# Antibody variants against a KTSC domain-containing protein

A valine on a helix of the target sits at the centre of this site, meeting hydrophobic side chains from both chains of an antibody Fv. The target is a KTSC domain-containing protein from Pseudomonadota, and the sequence used may be just one domain of it.

Target sequence: MDRYKNLSGQSNVVAYELAQGSISVEFASGTYRTYVYDSNRPGPVMVAELQRLAVAGRGLNSYISSVVKSNFSRKY

Starting design: VH: QITLKESGPTLVKPTQTLTLTCTFSGFSLDDPGTVMSWIRQPPGKALEWLASILLSGLELYNPSLKSRLTVTKDTSKNQVVLTMTNMDPVDTATYYCARAYTNNLDYWGQGTLVTVSS VL: DIQMTQSPSSLSTSVGDRVTITCRASQDISNKLAWYQQKPGKAPKLLIYDASTLQSGVASRFSGSGSGTDFTFTISSLQPEDVATYFCQQYGTLPFTFGQGTKLEIK

Here is the predicted structure of the unmutated complex.
């Protein structure tokens, strides 16, 4: 996994892993720490935005909480 | 009430650049999950997705046409603009703009026929 | 790119009849398929998404089923206002692709 830059300093996201058509996101806290987003959930358009925000280091957690919500494929 | 309307030239000569504007109303430009899309339908043929732009700024293009397409937004005017370079008679089609929340094209403009000929 | 093969290309049947239209994807798209209705001179209208979920405000006589590569759209009892062309669309992979359409007419 790559380290999330956390340019705001306020994000609970710590790391991410890019793959073709998917992204895994690791959070610092919670019952589950890793969430997988793919072309099934939430779909290819939202995955593209998640990947862009992850690389940018800003806005990833906000986009997840306000737009994607519970529309993930897997969690662990 | 949600509305979308395409505007631009209806006749374009080969090699020219097409610019189409989608003007929309009735939904918030603050919603980052909103996706504005351009789709075309050549006469008697299937619909073809061209490009999408999220209100967050992400631009997505059909790879077969990516070198010819640019999609931009102007949130102050409630507009999305498609530019397509090097037009050819095979690009003659009805061009639609449509809204989606991610993948579902739930609201469409009425479309505009663009004819490419000498 | 995923090819969408729609069948039949046209269909003529009677009011009250059950109508069935199929769509086949060239690759597995899970349930990421939508059905649209398009009347002459009008834009497409979304009827069904995620293969089987009815869009809000759409009549209950319309339904969809399937997953993977084979999908079916059904009108349980054809009404006169259902004369249109119907398209499937996949959104499991970019670029989004559409079927050629099925023109539905009444005898």
């Amino acid at each position: 996994m790559d380290r999330y830059k956390n340019l705001s300093g306020q994000s609970n996201v710590v790391a991410y892993e890019l793959a073709q058509g998917s992204i895994s996101v690791e959070f610092a806290s919670g019952t589950y720490r890793t969430y997988v987003y793919d072309s099934n959930r939430p779909g290819p358009v939202m995955v593209a935005e998640l990947q862009r925000l992850a690389v940018a280091g800003r806005g990833l957690n906000s986009y997840i909480s306000s737009v994607v919500k519970s529309n993930f494929s897997r969690k662990y | 009430q949600i509305t979308l309307k395409e505007s631009g030239p209806t006749l374009v000569k080969p090699t020219q650049t097409l610019t189409l504007t989608c003007t929309f109303s009735g939904f918030s430009l603050d919603d980052p999950g909103t996706v504005m899309s351009w789709i075309r339908q050549p006469p008697g043929k299937a619909l073809e997705w061209l490009a999408s732009i999220l209100l967050s700024g992400l631009e997505l293009y059909n790879p077969s046409l990516k070198s010819r397409l640019t999609v931009t937004k102007d949130t102050s005017k409630n507009q999305v603009v498609l530019t397509m370079t090097n037009m050819d008679p095979v690009d003659t089609a009805t061009y639609y703009c449509a809204r989606a929340y991610t993948n579902n094209l739930d609201y469409w403009g009425q479309g505009t026929l663009v004819t490419v000929s000498s | 790119d995923i090819q969408m093969t729609q069948s039949p290309s046209s269909l003529s049947t009677s009011v009250g009849d059950r109508v069935t239209i199929t769509c086949r994807a060239s690759q597995d798209i899970s349930n990421k398929l939508a059905w649209y209705q398009q009347k002459p001179g009008k834009a497409p209208k979304l009827l069904i998404y995620d293969a089987s979920t009815l869009q809000s405000g759409v009549a209950s006589r319309f339904s969809g089923s399937g997953s993977g590569t084979d999908f079916t759209f059904t009108i349980s009892s054809l009404q006169p206002e259902d004369v249109a062309t119907y398209f499937c669309q996949q959104y499991g992979t970019l670029p989004f692709t559409f079927g050629q359409g099925t023109k539905l007419e009444i005898k």

All structures and binding effects here are model predictions, and experiments might show something different. Antibody residues carry H: for the heavy chain or L: for the light chain, target residues have no prefix, and numbering is sequential along each chain.

The valine is V45, which shares a helical stretch with P44, A48, E49 and R52. Just before it runs a loop containing S39, N40, P42 and G43. At the start, CDR-H2 lies along the helix, CDR-L3 meets P44 and V45, and CDR-L1 reaches N40, while CDR-H1 touches Y63 and V67 and CDR-H3 touches M46. Each design is made from the best one so far, the incumbent, and compared with it.

Design 1. H:S56G removes the side chain of a CDR-H2 serine that hydrogen-bonds to E49. Predicted affinity falls sharply, and the start remains the incumbent. The variant cannot be placed reliably on the target, so its contacts are unknown. Glycine has no hydroxyl to offer the glutamate and also makes a loop more flexible, and either could account for the loss.

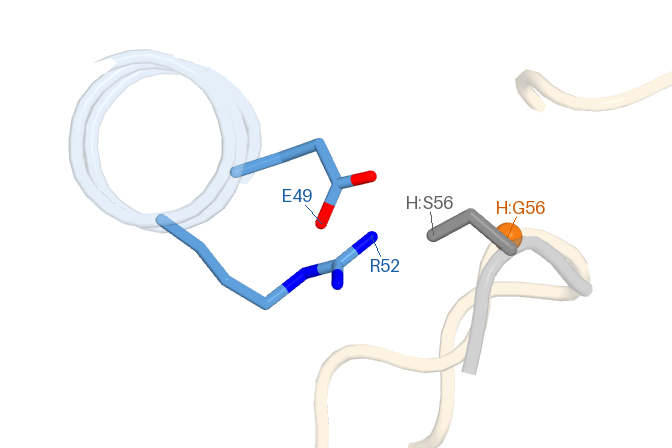
H:S56G is overlaid on the incumbent's pose near E49 and R52, with the old side chain in gray, the new residue in orange and target residues in blue. The close-ups each come from a single predicted structure, whose polar contacts are dashed; the text goes by what most predictions agree on, which may be fewer bonds.

Design 2. H:L60N puts a polar amide in place of a CDR-H2 leucine that rests against V45. The mutation is predicted to be severely damaging and is dropped. No dependable complex emerges. Asparagine is close to leucine in size, but it needs hydrogen-bond partners that a valine side chain cannot supply, which probably makes it costly to bury here.

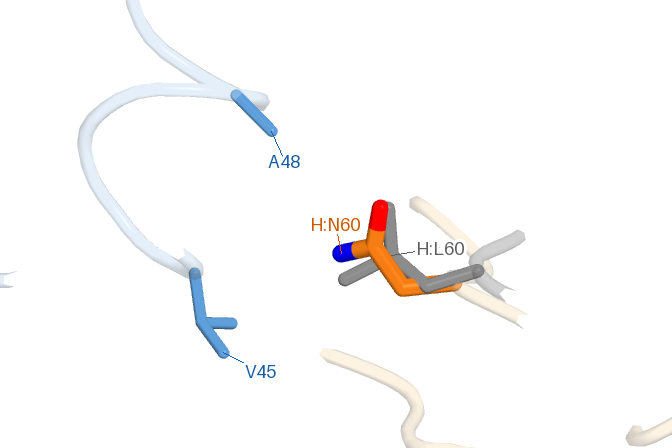
H:L60N is shown with target residues V45 and A48.

Design 3. H:L54F enlarges the CDR-H2 leucine that lies against V45 and E49. This is expected to reduce affinity greatly, so the incumbent stands. The variant's position on the target is uncertain. Since both side chains are hydrophobic, shape is the likely problem: a broad, rigid ring may not fit where a branched leucine does.

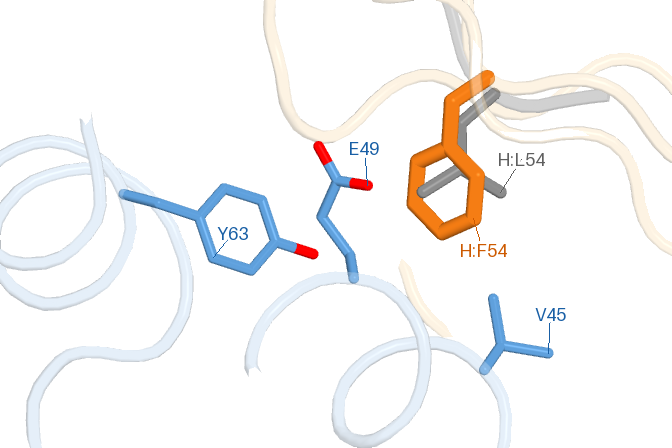
H:L54F is shown with target residues V45, E49 and Y63.

Design 4. L:L94E introduces a negative charge in CDR-L3, where leucine sits against P44. Predicted affinity falls steeply, and the leucine stays. There is no trustworthy pose to inspect. The proline ring is nonpolar and donates no hydrogen bond, so a carboxylate beside it would presumably give up water and get little in return.

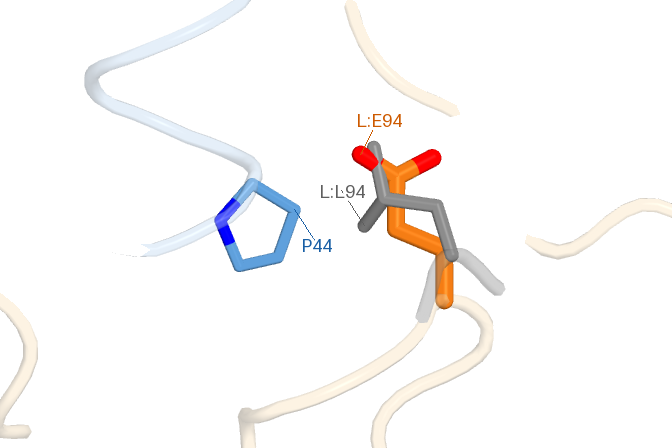
L:L94E is shown with target residue P44.

Design 5. H:S56I and H:L58Y change two CDR-H2 residues, the serine bonded to E49 and the leucine lying across A48, E49 and R52. The pair is predicted to be highly damaging and is not kept. The binding geometry is unresolved. Isoleucine lacks the serine hydroxyl, as glycine does, and tyrosine may crowd the helix, but the two effects cannot be separated.

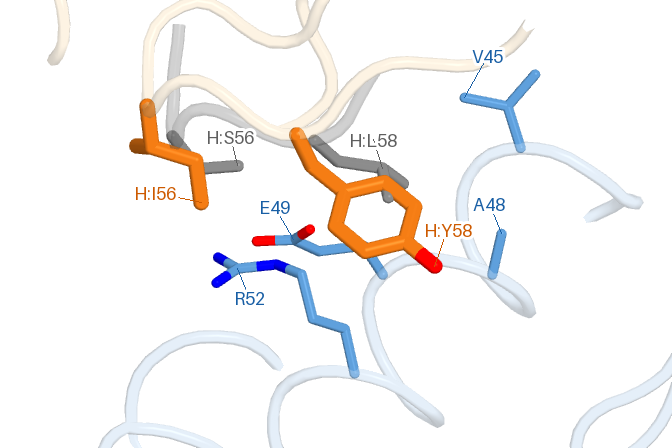
H:S56I and H:L58Y are overlaid on the incumbent's pose near V45, A48, E49 and R52.

Design 6. L:K32T shortens the CDR-L1 lysine that lies along N40 and hydrogen-bonds to its backbone, while L:F96Y adds a hydroxyl to the CDR-L3 ring touching V45. Together they are expected to reduce affinity, and neither is retained. The new contacts cannot be read with confidence. Threonine may be too short to reach the backbone, or the tyrosine hydroxyl may sit poorly in nonpolar surroundings, or both.

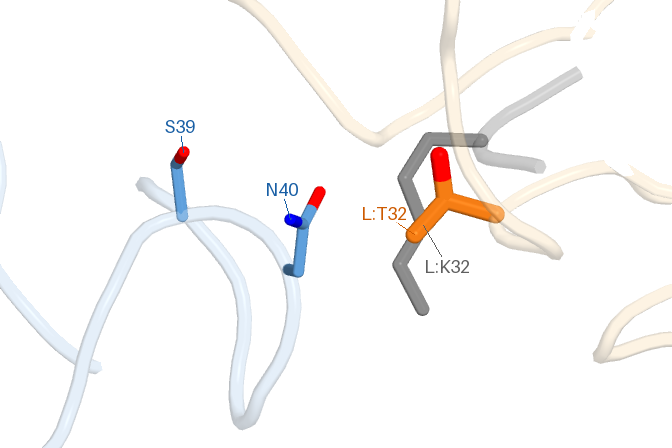
L:K32T is shown with target residues S39 and N40.

Design 7. H:L58I moves the branch point of the side chain that meets A48, E49 and R52, and L:S30Q lengthens a CDR-L1 residue that hydrogen-bonds to N40. Predicted affinity falls far below that of the incumbent, which stays. No convincing pose is found. Both mutations preserve the general chemistry, suggesting that exact shape or reach matters at one position at least.

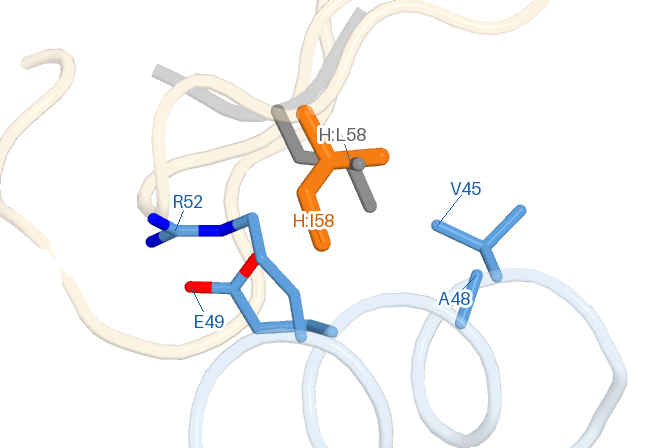
H:L58I is overlaid on the incumbent's pose near V45, A48, E49 and R52.

Design 8. L:N31D alters a CDR-L1 residue with no consistent target contact, and L:G92Y puts a large ring on a CDR-L3 glycine that only grazes S39 and P44. The pair is expected to enhance affinity greatly, and this design becomes the incumbent. L:Y92 now lies against S39 and N40, L:D31 brushes N40, and H:V35 in CDR-H1 gains contact with V45. The tyrosine plausibly fills empty space over the target loop, though neither mutation is tried alone, so the credit belongs to the pair.

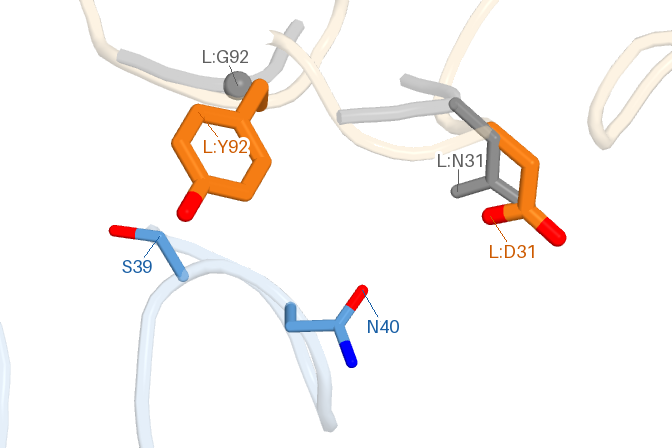
L:G92Y and L:N31D are shown with target residues S39 and N40.

Design 9. H:A100L extends a CDR-H3 alanine that makes no lasting contact with the target. Predicted affinity rises, and the mutation joins the incumbent. The leucine reaches V45, while H:T102 loses its contact with M46. Enclosing the valine more fully with nonpolar atoms appears to be worth more than the contact given up.

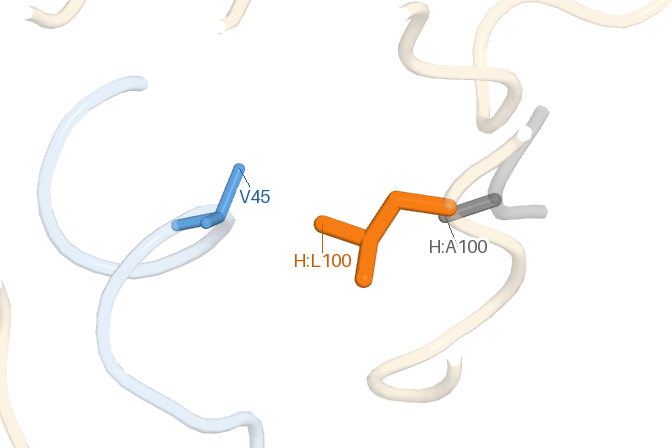
H:A100L is shown with target residue V45.

Design 10. L:K32I substitutes a branched hydrophobic residue for the lysine that touches N40 and bonds to its backbone. The mutation is predicted to be very damaging and is discarded. Isoleucine only skims N40, and the effect spreads: L:S30 loses its hydrogen bond to N40, and L:Y92 no longer rests on that residue. The long, amine-tipped lysine probably holds the target loop where its neighbours can reach it, which also fits design 6.

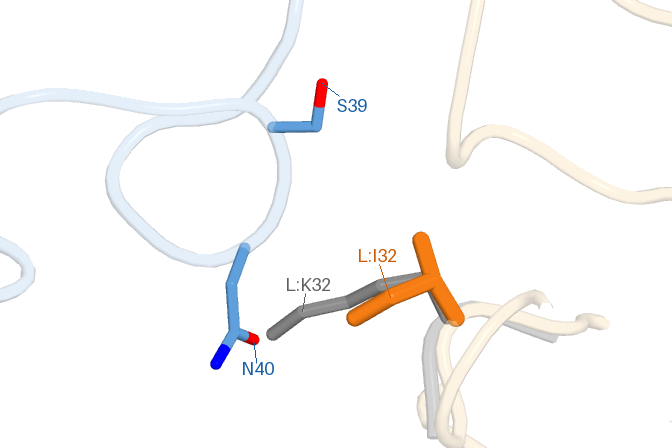
L:K32I is shown with target residues S39 and N40.

Design 11. H:N104L changes a CDR-H3 residue without a stable target contact, and L:Y92H replaces the tyrosine that covers S39 and N40 and makes a backbone hydrogen bond to S39. The pair is predicted to be tolerated, with affinity about level, so the incumbent is unchanged. H:L104 still has no regular partner on the target. L:H92 keeps both interactions with S39 and hydrogen-bonds to N40, while L:S30 loses its own bond to N40. One polar contact may simply be standing in for another.

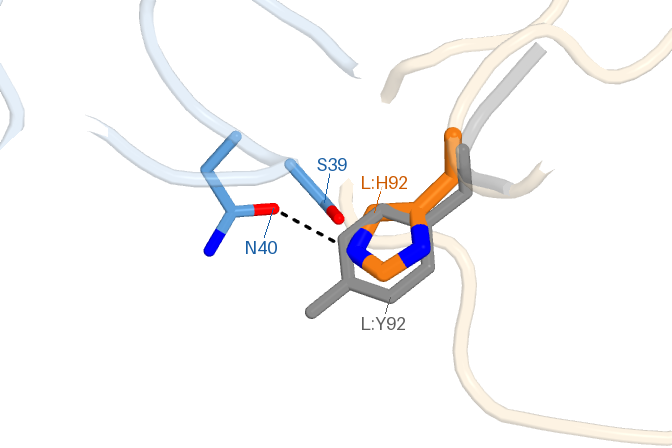
L:Y92H is shown with target residues S39 and N40.

Design 12. H:N103L replaces a CDR-H3 asparagine that, in the incumbent, hydrogen-bonds to the backbone of P42, and L:Y91L replaces a CDR-L3 tyrosine in faint contact with P44. Predicted affinity falls, and both are set aside. H:L103 only brushes P42 and N71, L:L91 remains marginal at P44, and L:F96 gains contact with P44. The lost hydrogen bond is a reasonable explanation, although removing the tyrosine ring could also contribute.

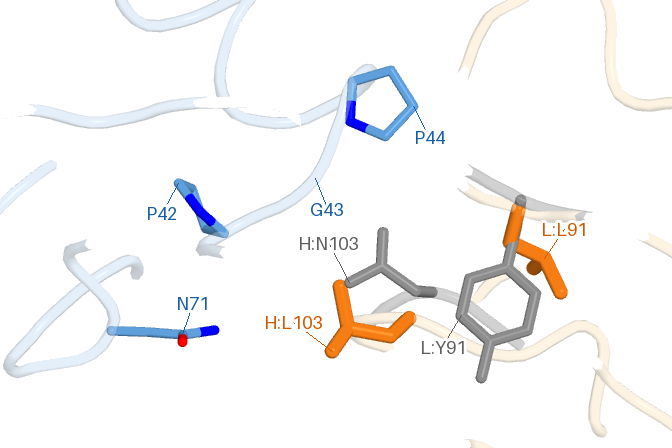
H:N103L and L:Y91L are shown with target residues P42, G43, P44 and N71.

Design 13. H:L55A trims a CDR-H2 leucine that has no persistent contact with the target. The mutation is predicted to be advantageous and is carried forward. Alanine makes no steady contact either, so the contacts do not explain the gain. One possibility is that a smaller side chain helps the loop position its neighbours, H:L54 and H:S56.

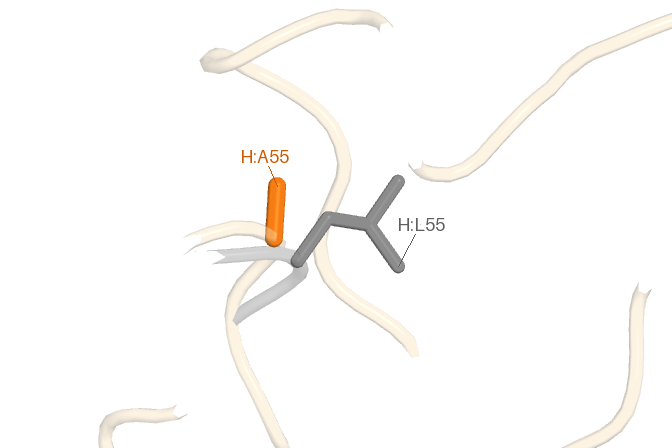
H:L55A is shown with no target residue close enough to be drawn.

Design 14. H:L60Y puts a large aromatic side chain in place of the CDR-H2 leucine against V45. It is expected to reduce affinity severely, and the incumbent holds. The model settles on no reliable arrangement of the complex. Taken with design 2, this suggests that the position needs both nonpolar character and moderate size, with asparagine too polar and tyrosine too bulky.

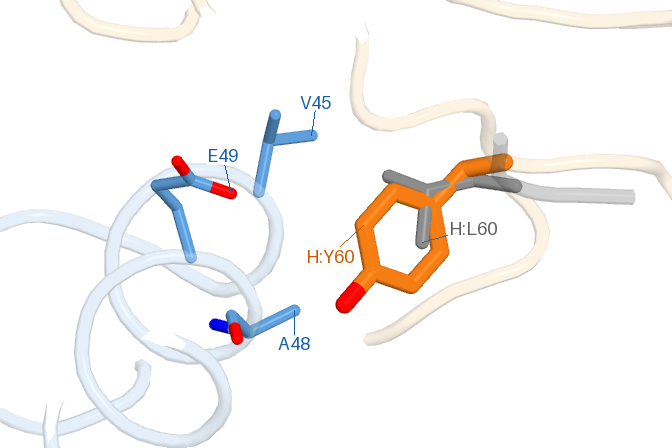
H:L60Y is shown with target residues V45, A48 and E49.

Design 15. L:T93S removes a methyl group from a CDR-L3 threonine that lightly touches S39 and P44. Predicted affinity is essentially unchanged, and the threonine stays. Serine keeps only a glancing contact with P44, so the methyl group probably contributes little.

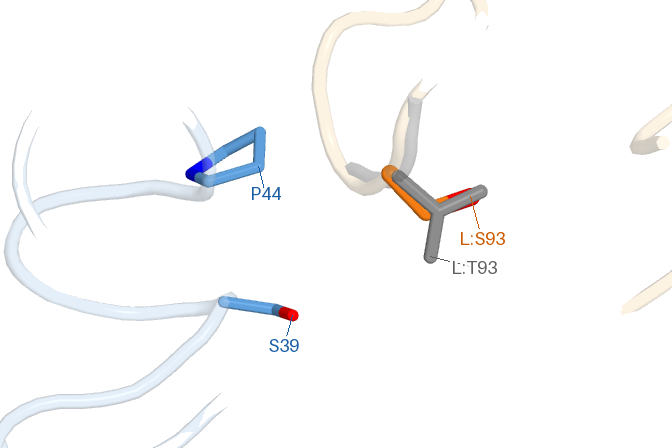
L:T93S is shown with target residues S39 and P44.

Design 16. L:Y92H, now on its own, replaces the tyrosine that lies over S39 and N40 with a backbone hydrogen bond to S39. The mutation is predicted to be tolerated without any clear gain and is not adopted. As in design 11, histidine preserves the S39 interactions and bonds to N40, while the bond from L:S30 disappears. Either ring seems able to cover this part of the loop.

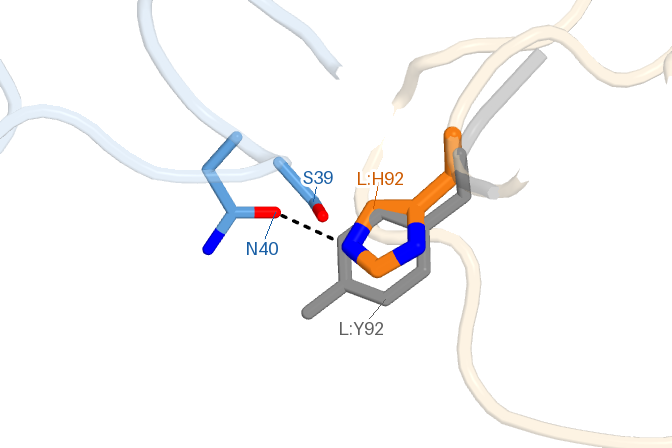
L:Y92H is shown beside target residues S39 and N40.

The best design overall is design 13, which carries L:N31D, L:G92Y, H:A100L and H:L55A. Its predicted affinity is far above that of the start, and its interface is modelled with confidence.

Final design: VH: QITLKESGPTLVKPTQTLTLTCTFSGFSLDDPGTVMSWIRQPPGKALEWLASILASGLELYNPSLKSRLTVTKDTSKNQVVLTMTNMDPVDTATYYCARLYTNNLDYWGQGTLVTVSS VL: DIQMTQSPSSLSTSVGDRVTITCRASQDISDKLAWYQQKPGKAPKLLIYDASTLQSGVASRFSGSGSGTDFTFTISSLQPEDVATYFCQQYYTLPFTFGQGTKLEIK

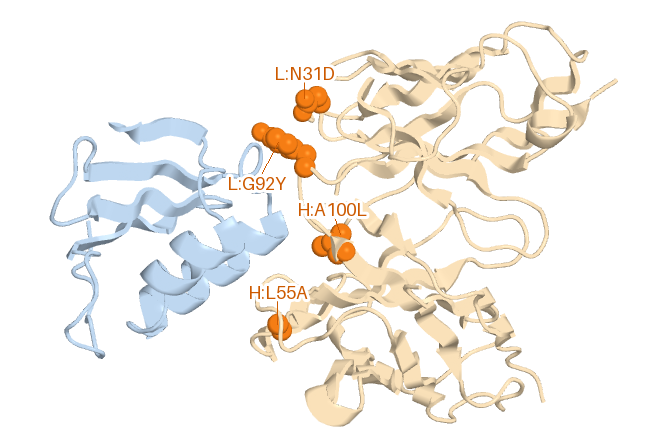
The whole final complex is shown with the target in pale blue, the binder in pale orange and the side chains that differ from the start as orange spheres.

The predictions favor a close-fitting hydrophobic enclosure for V45, formed by H:V35, H:L54, H:L60, H:L100 and L:F96. Nonpolar contact continues with L:L94 on P44, H:L58 across A48, E49 and R52, and H:P32 on V67, although H:P32 and H:V35 are never varied. Extra bulk is favored where a small residue falls short of the target, as with leucine for alanine at H:100. A ring at L:92, either tyrosine or histidine, suits S39 and N40 in designs that also carry L:D31. Outside the contacts, alanine is preferred to leucine at H:55.

Around this core, the predictions favor hydrogen-bond donors of suitable reach: H:S56 for E49, L:K32 for the backbone of N40 and, less certainly, H:N103 for the backbone of P42. The bond from L:S30 to N40 appears dispensable when L:H92 supplies another. The changes to avoid are aromatic rings in place of the leucines at H:54 and H:60, polar or charged groups where H:L60 and L:L94 meet V45 and P44, and replacements that give up the hydrogen bonds of H:S56 or L:K32.